The target is 4957_t:CDS:1, a protein from Glomeromycetes.

Target sequence: MNPSTTLEFMKSCAESSAACINCAQNMRDEGCAQQCRTNAALADCAEKLIALNAPQAINVAQLTIESAKHCNEICCQHQNEHCQACSQAAKNLAESLTHYQTLIKGTH

Starting minibinder sequence: GLSDDVEVLAALFRPLDPSVTDVYYLEEDGTVELPPGTYRATILFQPEGEETQRSLEFTVEGESPDDVEILDEEDLAALLEAQ

This is the structural model for those sequences.
Amino acid sequence: MNPSTTLEFMKSCAESSAACINCAQNMRDEGCAQQCRTNAALADCAEKLIALNAPQAINVAQLTIESAKHCNEICCQHQNEHCQACSQAAKNLAESLTHYQTLIKGTH
Amino acid sequence: GLSDDVEVLAALFRPLDPSVTDVYYLEEDGTVELPPGTYRATILFQPEGEETQRSLEFTVEGESPDDVEILDEEDLAALLEAQ
């Protein structure tokens, strides 16, 4: 996988992590804040494993896709700017990591 | 450490301030523009043995967001060597 493609996946992870941390800091809904923190942790792990080209990246990406979809569903229900930004970044992350898994599985 | 002629392939820069959500990356022209702040850089380079990436922290000095620093691949290689 070329470095430019690797960077695109890492960028999606980093952007979702940053947006979710910011959202969790400014949010009163404890359930949503906890999901944002969980998504940020998984996105950070996925970013690192993708950069390492680690075989475990496929499994962490799947967990992160599931987390990001849930984060998107919860955050899109809140009208404030932080939650809308987190929701969009989580949606983008889920789409990006789905592409990552297809690309990695297709090279075997 | 890394060799003096390490080839940087990609880089991503995340501000350490958790309230800043901007993420920066080495553009296709091999440069990145960074406003003043402290960053964690993740730099991907041509493999040196088993090592393919490193993370480091550094600070861009300035009093205004307009005091951007422009870094290229050579600057990033120098940052890696200084670690």

All structures and binding outcomes described here are computed predictions, and none comes from an assay.

The first round tries L9M+T42Y, which appears in the model to disfavor binding. In the starting design, binder L9 rests on target P3 and binder T42 on target M10, both helical residues. The variant has no reliable placement on the target. Tyrosine may be too bulky for the threonine's space, but the two substitutions cannot be separated here. The starting design remains the parent.

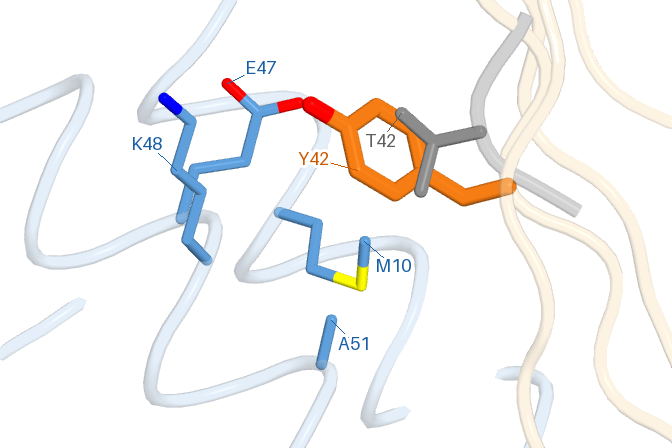
T42Y near target M10, E47, K48 and A51, with the old side chain gray, the new one orange and target residues blue. Here and below, any dashes link polar atoms that lie close in one sampled model; the text goes by what most predictions agree on, which may be fewer bonds.

If L9K+L12W is introduced, binding is predicted to weaken. Both positions lie on the binder's first strand, where L12 fits against target L7, M10, K11 and A14. No dependable complex emerges. Either a charge beside target P3 or a large ring in that close-packed patch could be responsible.

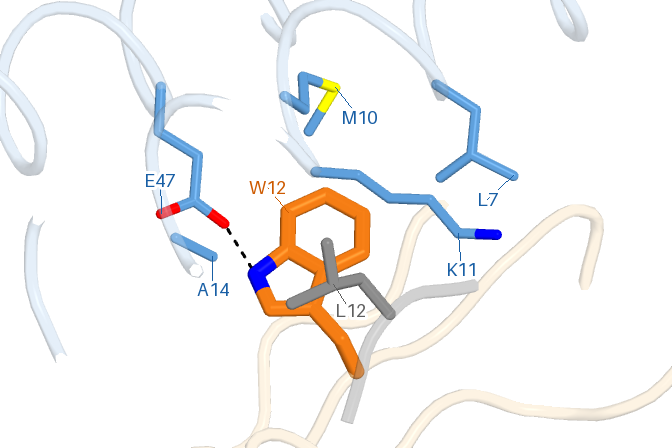
L12W with target L7, M10, K11, A14 and E47.

With A10L+L26V in place, predicted binding is weaker than for the parent. Binder A10 lies against target L7, while binder L26, on the second strand, makes no lasting contact. The variant's position is uncertain, perhaps because leucine needs more room than alanine, though the valine may also matter.

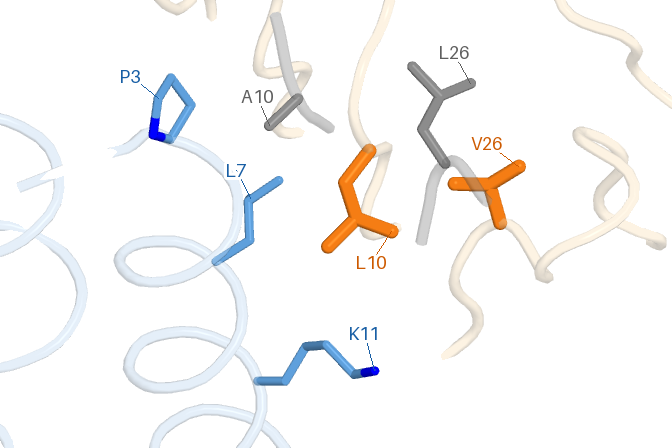
A10L+L26V with target P3, L7 and K11.

For R14Y, the computed consequence is a loss of affinity. Binder R14, on the first strand, forms a hydrogen bond with target S17 and a salt bridge with target D44. Tyrosine yields no convincing complex, suggesting that a bulky, mostly nonpolar ring is a poor partner for this polar site.

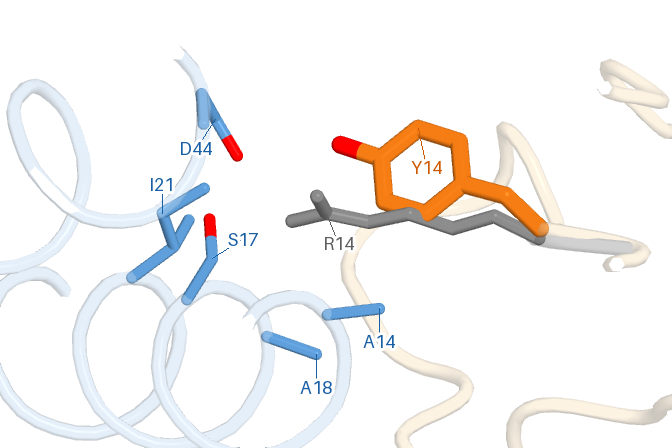
R14Y laid onto the parent's pose, with target A14, S17, A18, I21 and D44.

Once P18L+T21W is made, the binder is expected to hold the target more loosely. In this binder loop, P18 grazes target I21 and Q25, and T21 sits on target A18 and N22. The model cannot place the variant with confidence. Losing proline's rigidity or adding tryptophan's bulk might upset the loop.

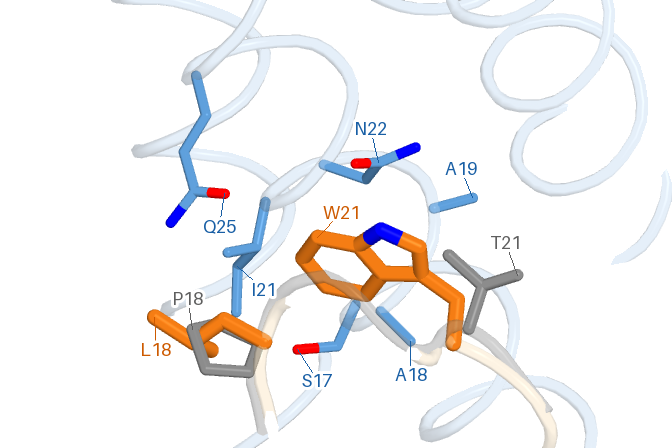
P18L+T21W laid onto the parent's pose, with target S17, A18, I21, N22 and Q25.

The next variant, R14F+V23M, underperforms the parent in the prediction and has no well-defined binding mode. Phenylalanine cannot reproduce the arginine's polar bonds, which echoes the tyrosine result. However, methionine also replaces a compact loop valine resting on target A14 and E15, so the cause may be shared.

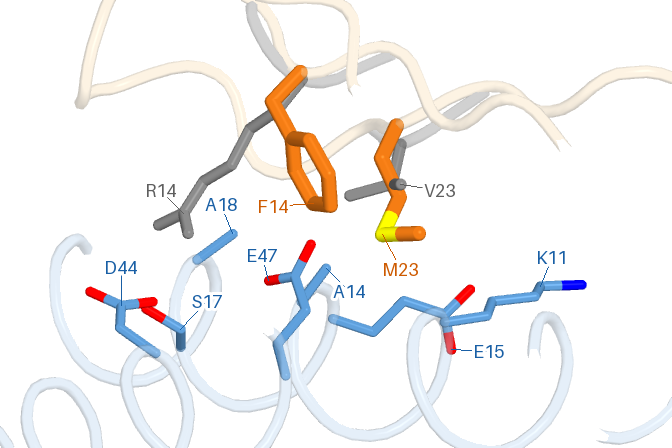
R14F+V23M laid onto the parent's pose, with target A14, E15, S17 and D44.

Taken as a pair, L9M+Q53E appears to favor binding in the model. Binder M9 keeps the contact with target P3, and binder E53, on the fifth strand, keeps the one with target A51. Binder L44 gains target L7, while binder V23 loses target E15. These small shifts do not clearly explain the gain. Methionine is evidently acceptable here, which casts suspicion on T42Y in the first round. This variant becomes the parent.

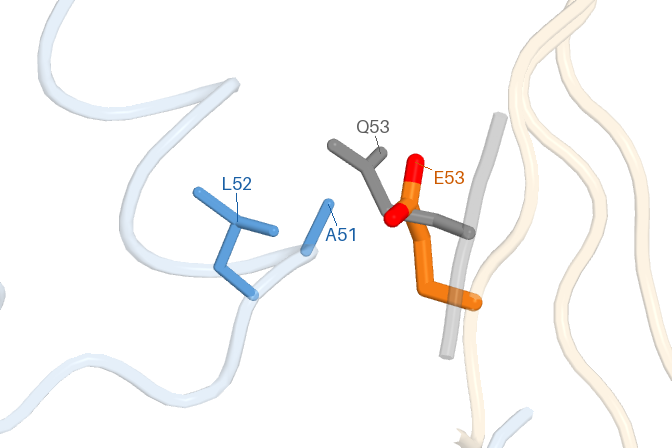
Q53E with target A51 and L52.

If A11V+S19R is introduced, binding is expected to weaken. Binder A11, on the first strand, only brushes target L7, and binder S19, in a loop, only brushes target Q25. The enlarged side chains give no trustworthy complex, and such marginal contacts do not reveal why.

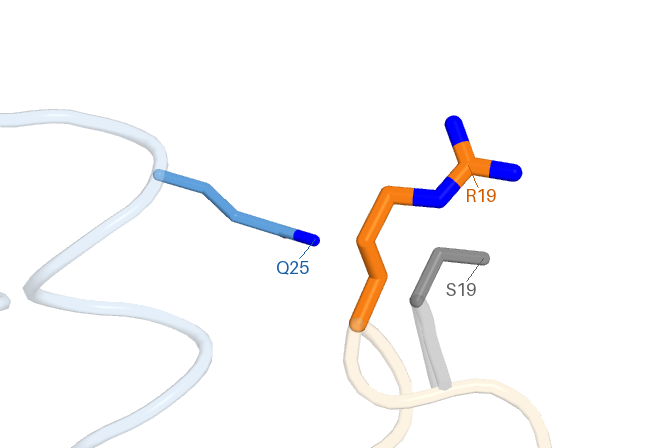
S19R with target Q25.

With R14M in place, predicted binding is far weaker than for the parent. The parent's arginine lies on target A14, hydrogen-bonds to target S17 and pairs with target D44 and E47. Methionine is similarly long and flexible but cannot donate a hydrogen bond, and the variant has no reliable pose. Reach without polarity seems insufficient beside these acids.

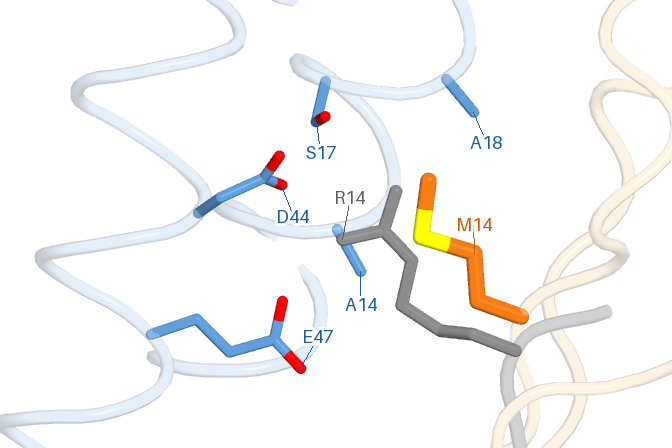
R14M with target A14, S17, A18, D44 and E47.

For L26Y, the computed result is a gain in affinity. The leucine had no steady contact, and the tyrosine only skims target L7. Neighboring binder E27 now settles against that leucine, while binder L44 leaves it. The benefit may therefore be indirect, through the seating of the second strand. L26Y is carried forward.

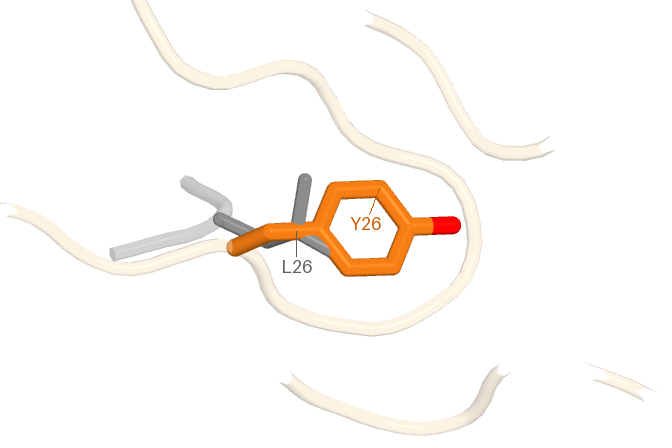
L26Y, with no target residue close enough to be drawn.

Once Y26D+E27Q is made, the binder is predicted to bind much more loosely. Both positions lay near target L7, and the variant cannot be docked convincingly. Aspartate removes the aromatic surface and generally suits strands poorly, although the glutamine's share is unknown.

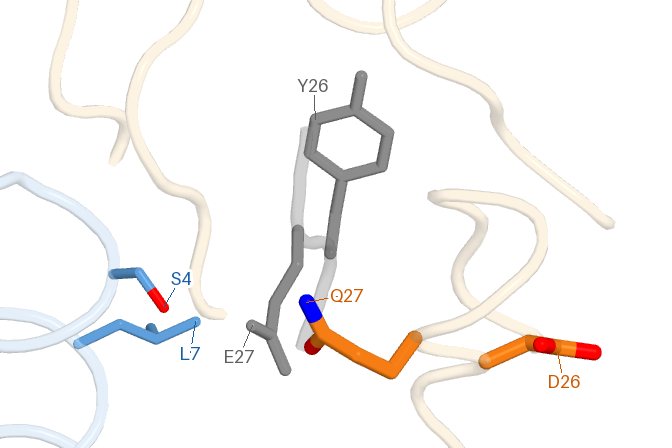
Y26D+E27Q laid onto the parent's pose, with target S4 and L7.

The R14H variant outperforms the parent in the prediction. Histidine gives up the arginine's salt bridges and its bond to target S17, instead lying on target A14 and hydrogen-bonding to target E47. That glutamate also gains packing from binder L12 and a salt bridge from binder R40, while the backbone of binder P18 bonds to target N22. A compact polar ring may let the surrounding residues seat better, so arginine's charge is not essential here. R14H joins the parent.

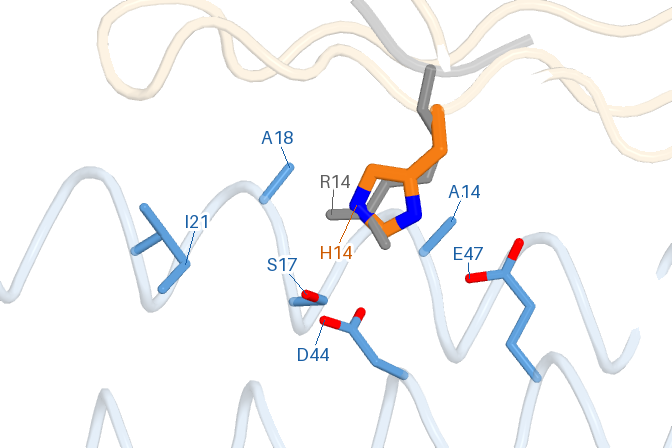
R14H with target A14, S17, A18, I21, D44 and E47.

Taken on its own, H14W appears to disfavor modelled binding strongly. The histidine's fit against target A14 and E47 gives way to an uncertain pose. Tryptophan can also donate a hydrogen bond, so its size and shape are the likelier problem, as with tyrosine.

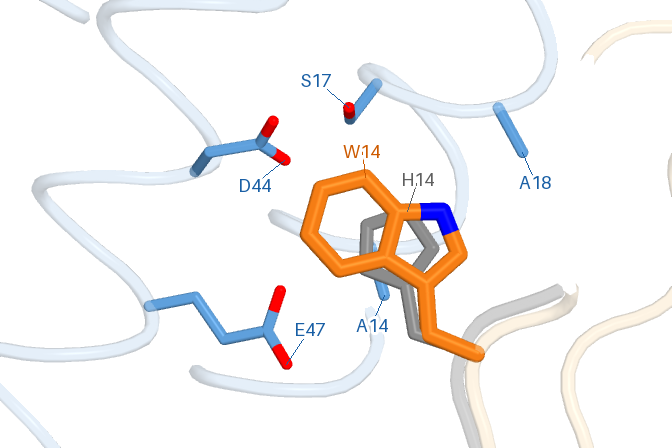
H14W laid onto the parent's pose, with target A14, S17, A18, D44 and E47.

If L44A+E51Q is introduced, binding is predicted to improve. On the binder's fourth strand, L44 touched target P3 and T6, whereas alanine meets target M10 and A51. Binder E51, in a loop, had no lasting partner, but glutamine hydrogen-bonds to the backbone of target I50 and A51 and lies against target A51 and N53. Its amide can donate to backbone carbonyls, which glutamate normally cannot.

Elsewhere, binder T42 gains packing and a hydrogen bond with target E47, and binder E28 reaches target P3. Binder L12 loses target L7, and binder R40 loses its bridge to target E47. The smaller alanine may allow a closer approach, but neither substitution can be credited alone. Both are kept.

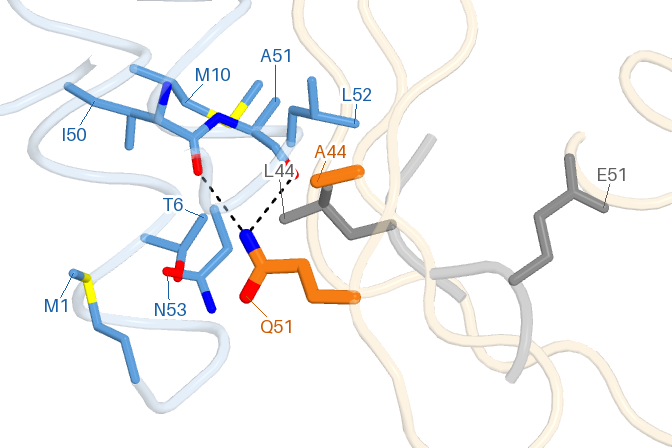
L44A+E51Q with target T6, M10, I50, A51 and N53.

With T52F in place, computed binding is far weaker than for the parent. At this fifth-strand position, threonine and phenylalanine alike make only glancing contact with target A51 and L52. The contacts do not account for the drop.

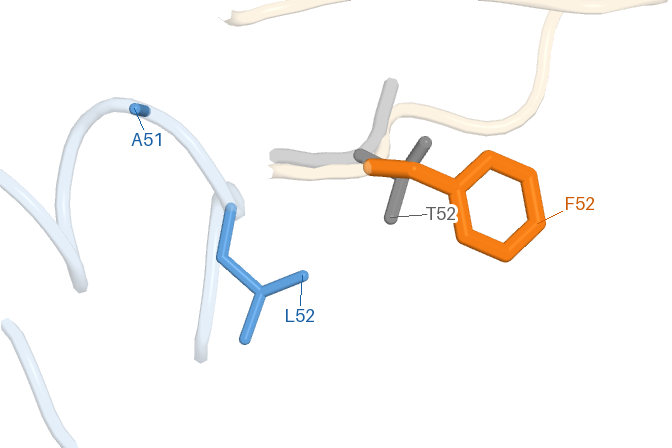
T52F with target A51 and L52.

For P18V, the predicted consequence is a large loss. The parent's proline lies on target Q25, with its backbone hydrogen-bonded to target N22. Valine leaves the complex poorly defined. Since leucine also appeared here in a weaker variant, proline's ring probably helps hold the loop in shape.

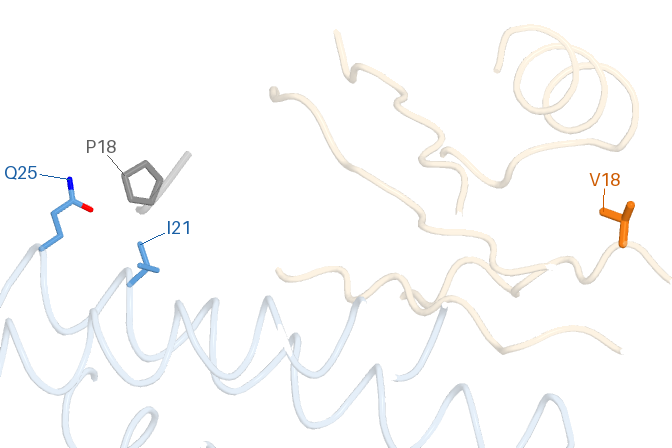
P18V laid onto the parent's pose, with target I21 and Q25.

Once T52V is made, the binder is expected to bind far more loosely, and no dependable pose remains. Valine nearly matches threonine in shape but lacks its hydroxyl. Together with the phenylalanine result, this suggests that the polar group matters, although the faint contacts with target A51 and L52 do not show how.

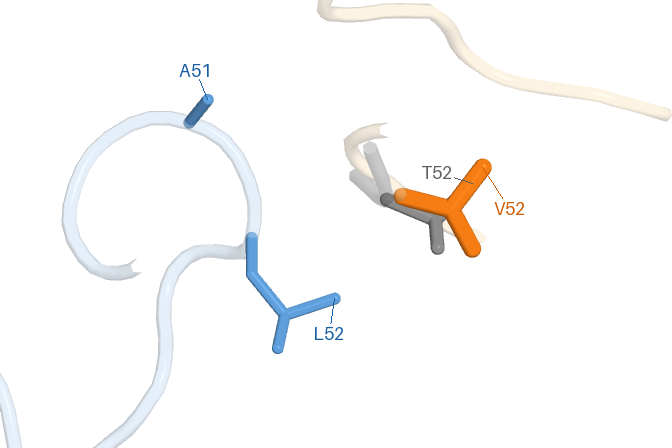
T52V laid onto the parent's pose, with target A51 and L52.

The D22T variant performs about like the parent in the prediction. Neither side chain at this binder loop position steadily engages the target, and the loss of binder L12's contact with target E47 has little apparent cost. The parent retains its aspartate.

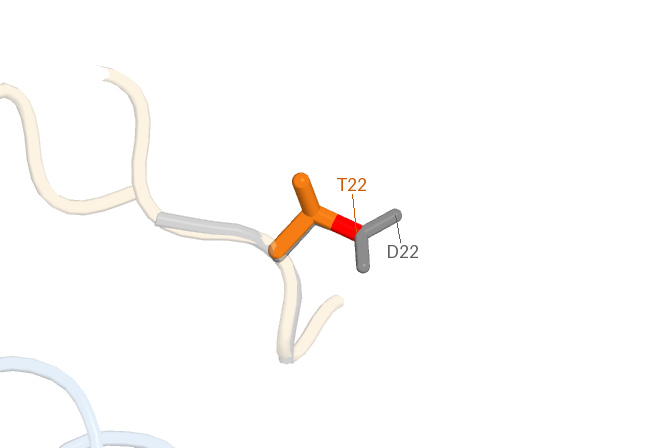
D22T, with no target residue close enough to be drawn.

Taken together, H14R+G62L appears to disfavor binding in the model. Arginine trades the histidine's contacts with target A14 and E47 for target S17, A18 and D44. Binder R40 loses its own salt bridge to target D44, perhaps through competition. Binder L12 exchanges target A14 for L7, and binder T42 loses target K48. The result agrees with the earlier preference for histidine, but G62L, in a loop with no steady target contact, could also contribute. Neither is kept.

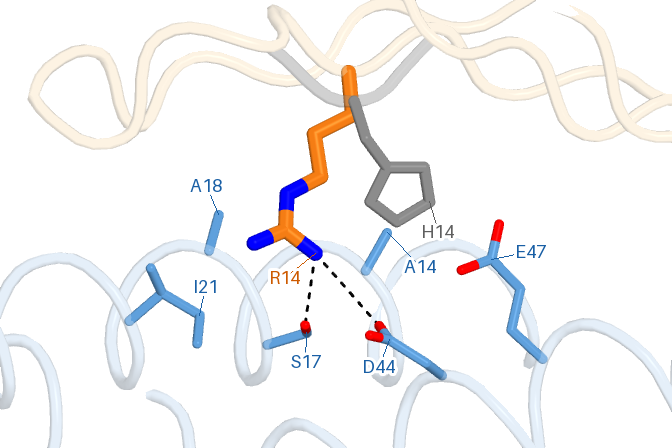
H14R with target A14, S17, A18, I21, D44 and E47.

The best design overall carries L9M+R14H+L26Y+L44A+E51Q+Q53E. It is predicted to bind far better than the starting design, with a confidently modelled interface.

Final sequence: GLSDDVEVMAALFHPLDPSVTDVYYYEEDGTVELPPGTYRATIAFQPEGEQTERSLEFTVEGESPDDVEILDEEDLAALLEAQ

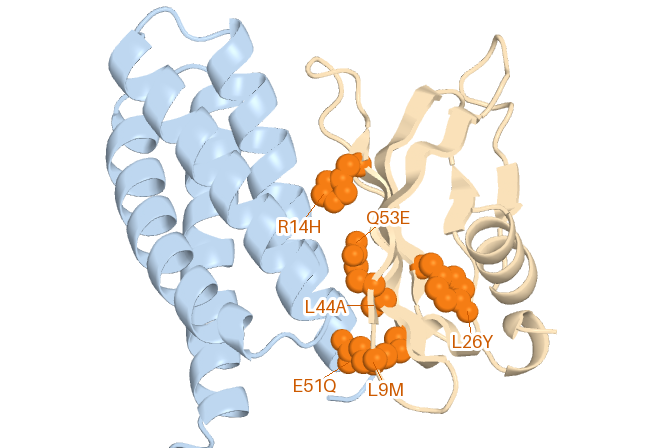
The final complex, with the target pale blue, the binder pale orange and side chains that differ from the start as orange spheres.

The predictions favor a binder that lays modestly sized strand side chains across the target's helices. Binder L12 covers target M10, K11, A14 and E47, with binder T42 and A44 also meeting target M10. Binder A10, Y25 and E27 cover target L7, and binder M9 and E28 meet target P3. Tyrosine is favored over leucine at binder position 26, despite little direct contact.

Polar groups need careful placement. The target's acids are best served by a compact histidine at binder position 14 and threonine at 42, both bonding to target E47, with binder R40 pairing with target D44. At the edges, the favored design uses the amide of binder Q51 against the backbone of target I50 and A51, and the backbone of binder P18 against target N22.

The clearest changes to avoid are large aromatic or nonpolar side chains at binder position 14, loss of proline at 18, and nonpolar replacements for threonine at 52. Added bulk at binder positions 10, 12, 21 and 42, and aspartate at 26, also look unfavorable, though that evidence comes only from paired substitutions.